# Walking through a nanobody interface with GDP-mannose mannosyl hydrolase

The starting design is a nanobody set against a bacterial GDP-mannose mannosyl hydrolase. Its structures and binding effects, and those of every variant, come from computation rather than measurement.

Target sequence: MCSYILYENPVVGVAAVVANDRGQILLGRRNGSYRGLWCIPCGYVEYDEDVCEAIVREYKEETNLDIRLKGVFSVQSNFHNPETHTVGIWFKAEVTGGELMAQADLDQVGYFALDDLPPLAFPTDAKVIEELKDVCSKNKK

Starting binder: QVQLVESGGGLVQAGGSLRLSCAASGFTSSPVPNYWYRQAPGKEREWVAAIGTSGSRKEYADSVKGRFTISRDNAKNTVYLQMNSLKPEDTAVYYCYVYLGRSYWGQGTQVTVSA

This is the structural model for those sequences.
């Protein structure tokens, strides 16, 4: 008898690293889950949604910024929440429009130096930021 | 290598206060955000309080806001958790946590609040 196998798959998340001219990255303070802790703005990919479209949509919803993707920077597994494991894709991106405003799942937004961080919600964001520091020290940018 | 050592736990009556310390060693870089978690018997570990790199940004779980205060002394590589107006539901092992290349947890300090 053939049986249907139901897999417990991780949720796919997307995030975008946006930096200003001073090399500070944009972070947002969460107002729902992990309330009060900061993250690289992110969201979930919907079942029928392209990952690149997902992060552009999420970024607009959360920060009111329009972005252009510059490629994948990092892919990480996140096991921080035992009820919801994710695979996250962090893109590099640049702002192409909009005016910065905390919206939806965020109640504050701002640019932070990579060595002067607020408390972060996710160890995966901390790892991505360490990777950004490593690239900056090698490339002098 | 990074090591985290918690201290200051103990037995206290409801309404009392305790001050926890987390002393860090093995750092070769600038300070990083620091976190307090707790785990009661039979429950999942939960976040309690967090402090940013400089100490100016502090965040608290709703269950402890107004009662707990986090602070840090970067010259001593130490983070503190001042716990006031303690309740029996605050009874737990309290853990210090940082991410620096990987996750580091202290071994924990027991806080027991009697009715």

Numbering runs sequentially along each chain and follows no antibody scheme.

The binder sits across a target loop running from Asp115 to Leu120. Binder Pro33 and Tyr35 in CDR1 and Ala50 in CDR2 surround target Pro119, with Tyr35 also resting on Leu120 and hydrogen bonding to its backbone. In CDR2, Thr53 lies against target Asp116 and hydrogen bonds to the Leu117 backbone, Arg57 leans on Phe112 and Pro118, and Glu59 touches Gly36 and forms a salt bridge with Arg29.

Framework Trp47 meets target Leu37. In CDR3, Tyr99 lies along a target helix at Pro123, Ala126, Lys127 and Glu130, while the Gly101 backbone hydrogen bonds to Glu130.

## Glycine 52 to serine, tyrosine 99 to asparagine, leucine 100 to isoleucine

I'd call these substitutions a heavy loser for predicted binding, and the starting design remains the running best. Binder Gly52 grazes target Leu117 to Pro119, Leu100 grazes Glu130, and Tyr99 covers the helix, but the variant has no reliable placement. Losing the broad ring at 99 is a plausible cause, though the three effects cannot be separated.

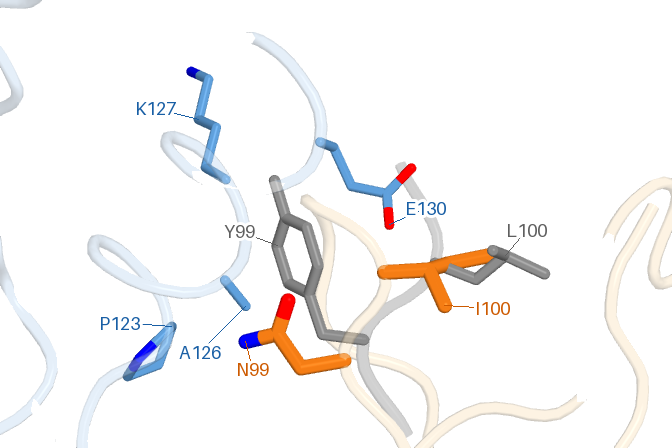
Tyrosine 99 to asparagine and leucine 100 to isoleucine near target Pro123, Ala126, Lys127 and Glu130, with old side chains gray, new ones orange and target residues blue. Throughout, dashed lines are the polar contacts of just the one model drawn; the text counts only contacts that most of the models share.

## Leucine 100 to tyrosine

The model says this substitution strengthens the interface, so Tyr100 enters the running best. Both side chains only brush target Glu130, which leaves the gain unexplained by contacts. The ring may help support CDR3, but that is an inference.

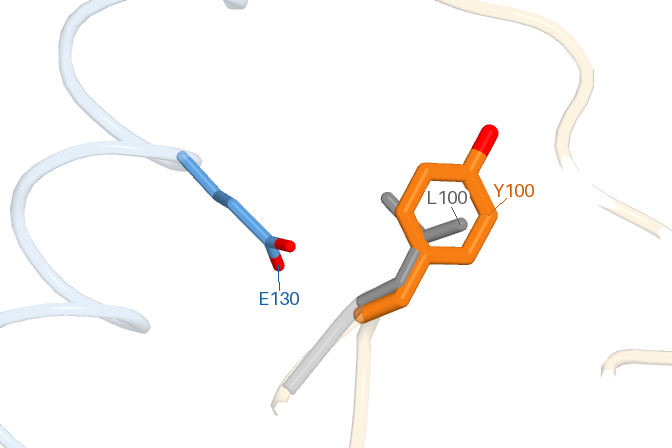
Leucine 100 to tyrosine beside target Glu130.

## Tyrosine 100 to isoleucine

If you put isoleucine here, predicted binding goes down, and Tyr100 stays. Contact with target Glu130 is again marginal before and after. Tyrosine now outperforms two aliphatic residues, suggesting that its ring or hydroxyl offers something a greasy side chain alone does not.

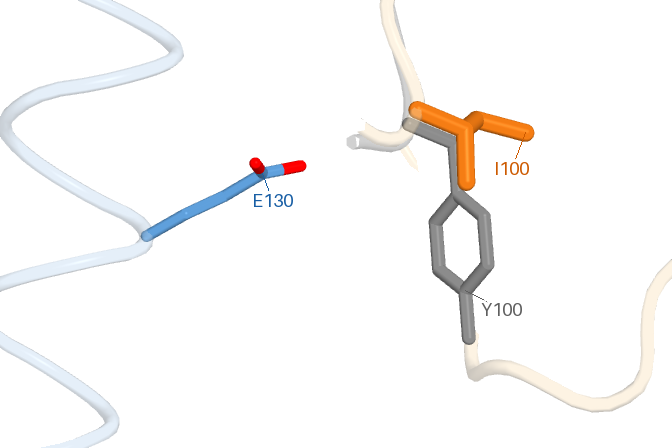
Tyrosine 100 to isoleucine beside target Glu130.

## Tyrosine 35 to arginine

With this CDR1 substitution, the binder's modelled hold loosens sharply, so it is dropped. Arg35 hydrogen bonds to the target backbone at Leu120 and Ala121, but gives up tyrosine's packing against Pro119 and Leu120. Binder Thr53 also slips off target Asp116, and Tyr99 off Ala126 and Lys127. Hydrogen bonds apparently cannot replace a flat ring on this nonpolar patch.

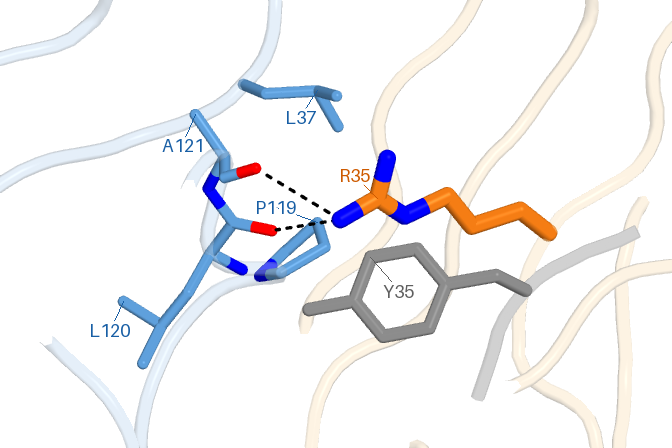
Tyrosine 35 to arginine among target Leu37, Pro119, Leu120 and Ala121.

## Threonine 53 to tyrosine

If tyrosine is engineered in here, the target is expected to find the binder a much looser partner, and Thr53 is retained. Threonine sits close enough to pair its backbone with that of target Leu117, whereas the variant cannot be placed with confidence. A large ring probably obstructs that close approach.

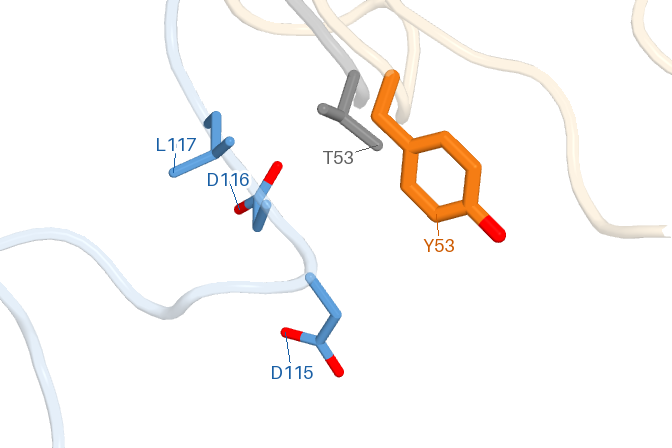
Threonine 53 to tyrosine beside target Asp115, Asp116 and Leu117.

## Serine 54 to leucine, serine 103 to glutamate

Here's what this pair does: it raises predicted affinity, and both substitutions join the running best. Each serine only skims the target, whereas Leu54 in CDR2 reaches Asp116 and Glu103 in CDR3 rests against Pro123. Binder Thr53 adds contact with target Asp115, and Glu59 gains contact with Pro119 and a hydrogen bond to Trp38. Longer side chains seem to fill out the interface edges, although neither can take individual credit.

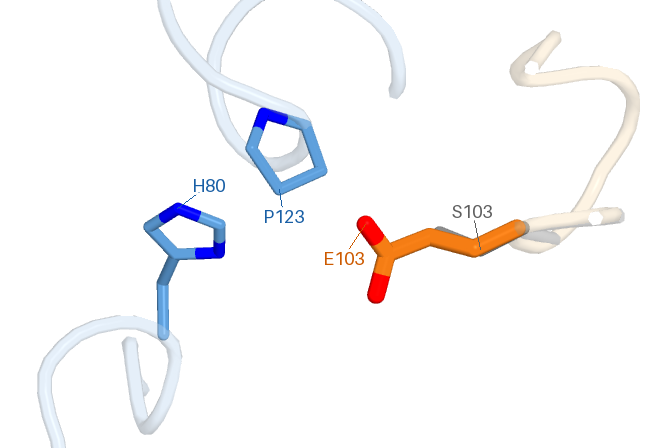
Serine 103 to glutamate near target His80 and Pro123.

## Threonine 53 to serine, glycine 55 to serine, arginine 102 to glycine

I'd call this trio a winner for predicted binding, and all three carry forward. Ser53 gives up threonine's contact with target Asp115 but preserves the hydrogen bonds to Leu117. Where Gly55 made no lasting contact, Ser55 hydrogen bonds to target Asp116 through both backbone and side chain, and the Leu54 backbone joins in. Binder Arg57 loses a salt bridge to Asp116 and gains contact with Trp38.

Position 102 in CDR3 stays clear of the target either way. The hydrogen bond donors gathered around Asp116 offer a likely explanation, but no substitution is tested alone.

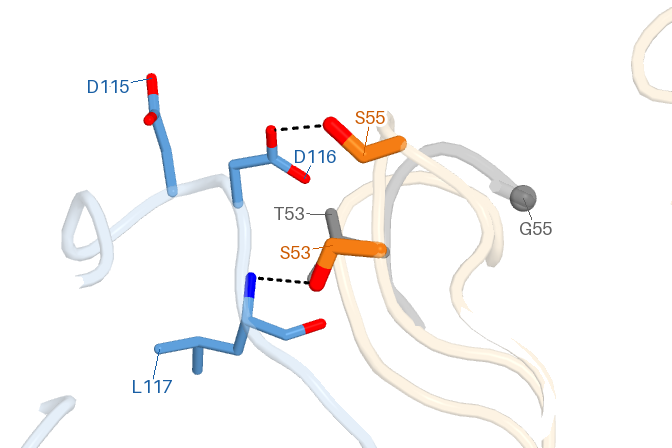
Threonine 53 to serine and glycine 55 to serine beside target Asp115, Asp116 and Leu117.

## Serine 53 to tyrosine, arginine 57 to serine

The model says these substitutions greatly weaken the interface, and neither is kept. Ser53 pairs with target Leu117 and Arg57 lies against Trp38 and Phe112, but the variant finds no dependable pose. Tyr53 has already been costly alone, so this says little about shortening Arg57.

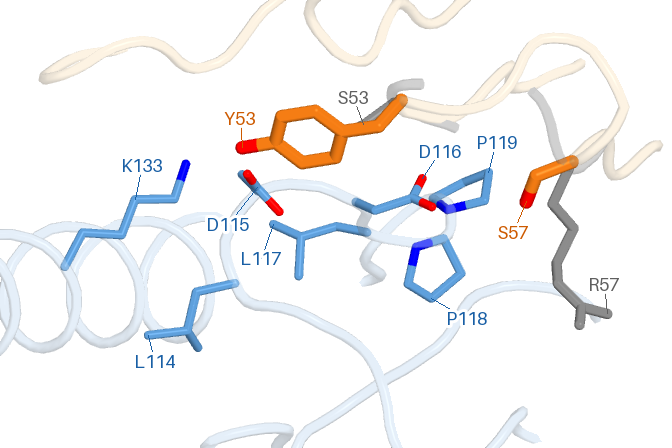
Serine 53 to tyrosine and arginine 57 to serine, overlaid on the earlier pose near target Leu114 to Pro119 and Lys133.

## Tyrosine 35 to aspartate, glutamate 103 to aspartate

Make these two substitutions and predicted binding falls steeply, leaving the running best unchanged. No trustworthy pose remains to compare with Tyr35 on target Pro119 and Leu120, or Glu103 on Pro123. A short, charged residue at 35 probably suits that nonpolar surface poorly, though reduced reach at 103 could contribute.

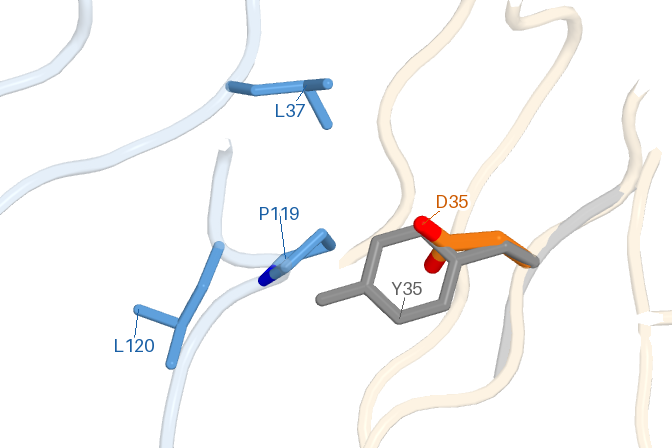
Tyrosine 35 to aspartate, overlaid on the earlier pose near target Leu37, Pro119 and Leu120.

## Proline 33 to serine, serine 55 to glutamine, glutamate 59 to aspartate

With these three, the computed hold on the target becomes far looser, and they are discarded. The variant's placement is uncertain. Binder Pro33, now only lightly touching the target loop, may stiffen CDR1, while Ser55 bonds to target Asp116 and Glu59 reaches Arg29 and Trp38. Aspartate keeps the charge at 59 but may be too short, and any of the three could be responsible.

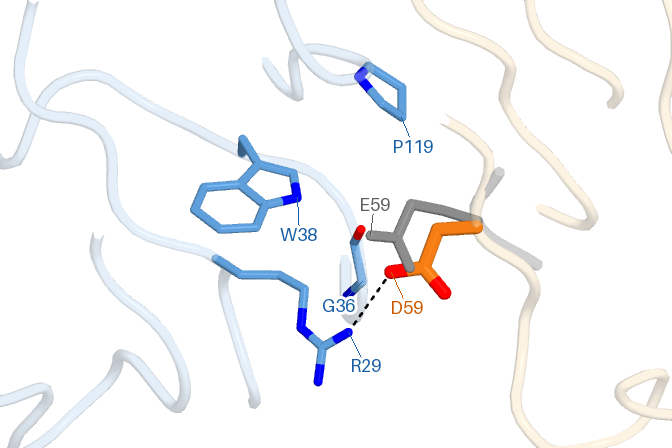
Glutamate 59 to aspartate among target Arg29, Gly36, Trp38 and Pro119.

## Serine 55 to threonine

Given threonine here, the target is predicted to find the binder an essentially unchanged partner, so Ser55 stays. Thr55 preserves the hydrogen bonds to target Asp116 and adds some packing against it. The shared hydroxyl appears to do the work, with the extra methyl group merely tolerated.

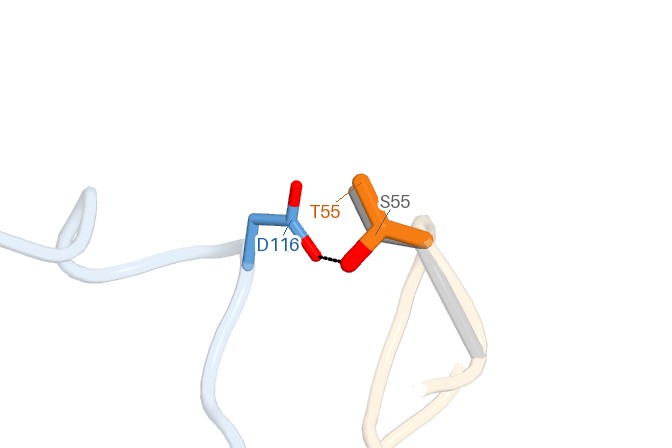
Serine 55 to threonine beside target Asp116.

## Serine 29 to leucine, lysine 58 to isoleucine

This pair keeps predicted affinity about the same and is not adopted. Neither binder position, 29 in CDR1 or 58 in CDR2, contacts the target consistently before or after. The backbone hydrogen bond from binder Leu54 to target Asp116 disappears without evident cost. Extra hydrophobicity away from the interface seems to offer little.

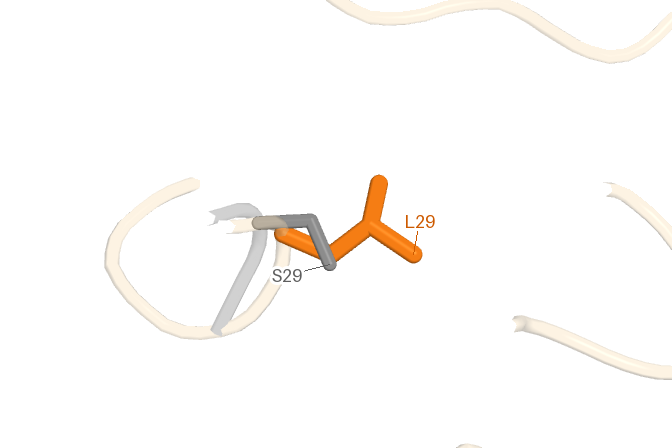
Serine 29 to leucine, with no target residue near enough to draw.

## Proline 33 to tyrosine, tyrosine 100 to threonine

I'd call this combination a major loser for modelled binding, and the running best stands. Tyr33 presses against target Leu117 and Leu120, where proline only grazed the loop, and Thr100 loses the faint contact with Glu130. Binder Tyr35 leaves target Pro119 and Leu120 for Leu37. At target Asp116, Arg57 gains a salt bridge and a hydrogen bond while Leu54 loses its backbone bond.

The new ring may crowd Tyr35 out of place, though removing Tyr100 could also matter. A new contact has to be weighed against whatever it displaces.

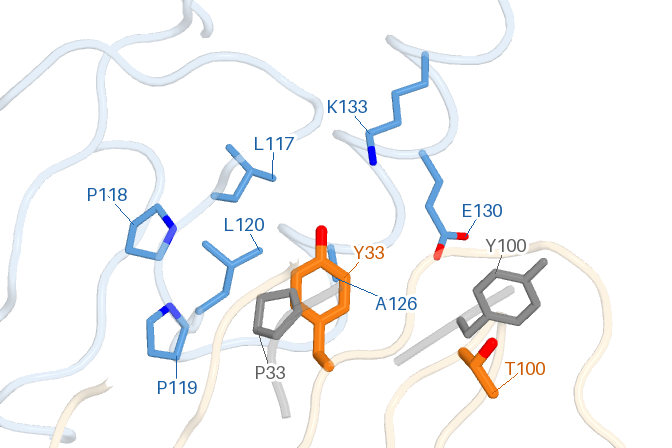
Proline 33 to tyrosine and tyrosine 100 to threonine near target Leu117 to Leu120, Ala126, Glu130 and Lys133.

## Tyrosine 35 to lysine

The model says lysine severely weakens the interface, so Tyr35 remains. The tyrosine covers target Pro119 and Leu120, while the variant has no convincing placement. As with arginine and aspartate, the likely problem is trading a ring for a charge against a nonpolar surface.

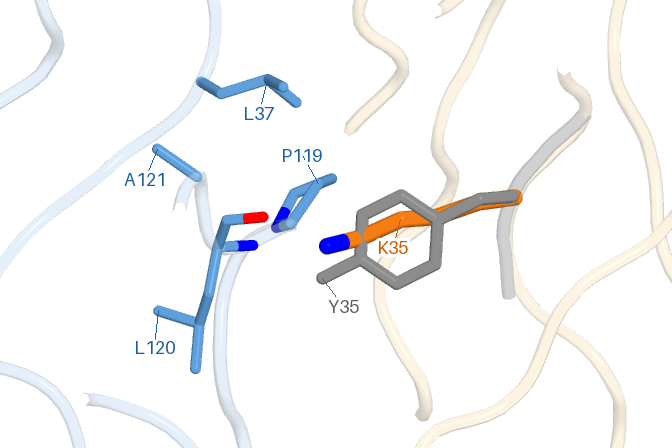
Tyrosine 35 to lysine, overlaid on the earlier pose near target Leu37, Pro119, Leu120 and Ala121.

## Serine 53 to tyrosine, tyrosine 99 to leucine, glutamate 103 to tyrosine

If you make these substitutions, expected binding goes far down, and none carries forward. Tyr53 only brushes target Leu117 and Lys133, losing serine's backbone pairing. Leu99 keeps target Pro123 and Ala126 but trades Lys127 and Glu130 for Leu120 and Phe122. Tyr103 still meets Pro123.

Binder Leu54 and Ser55 lose their backbone bonds to target Asp116, and Arg57 leaves Trp38. New hydrogen bonds, from binder Ser55 to target Leu117 and from Trp47 to target Arg35, evidently do not compensate. The disturbance fits crowding at 53, although the other substitutions may share the blame.

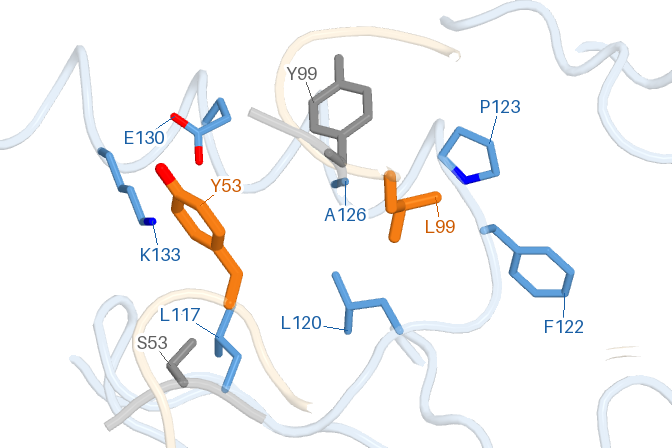
Tyrosine 99 to leucine and serine 53 to tyrosine near target Leu117, Leu120, Phe122, Pro123, Ala126, Glu130 and Lys133.

## The final design

The overall best carries Ser53, Leu54, Ser55, Tyr100, Gly102 and Glu103. It is predicted to bind far better than the starting design, with a confidently modelled interface that also includes a salt bridge from framework Asp62 to target Arg35.

Final binder: QVQLVESGGGLVQAGGSLRLSCAASGFTSSPVPNYWYRQAPGKEREWVAAIGSLSSRKEYADSVKGRFTISRDNAKNTVYLQMNSLKPEDTAVYYCYVYYGGEYWGQGTQVTVSA

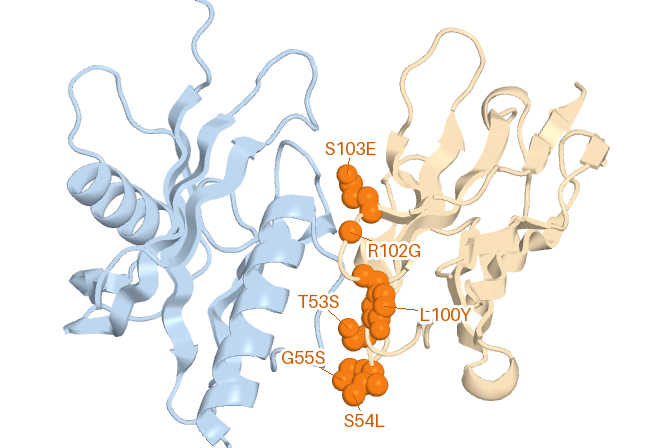
The whole final complex, with the target pale blue, the binder pale orange and side chains that differ from the start as orange spheres.

## What this target wants from a binder

The predictions favor tyrosine at binder position 35, covering target Pro119 and Leu120 and bonding to the backbone there. In CDR2, they favor a small residue at 53 that permits backbone pairing with target Leu117, and serine or threonine at 55 for Asp116. Tyrosine is also the preferred residue tried at 100, for reasons its contacts do not reveal.

Other preferences are less certain because they rest on combined substitutions. These include Tyr99 along the target helix, Glu59 reaching target Arg29 and Trp38, Arg57 against Trp38 and Phe112, and Leu54 and Glu103 at the edges.

The predictions argue against charge at 35, a bulky ring at 53 and probably one at 33. They favor building outward from the contacts on the target's Asp116 to Leu120 loop while leaving those contacts undisturbed.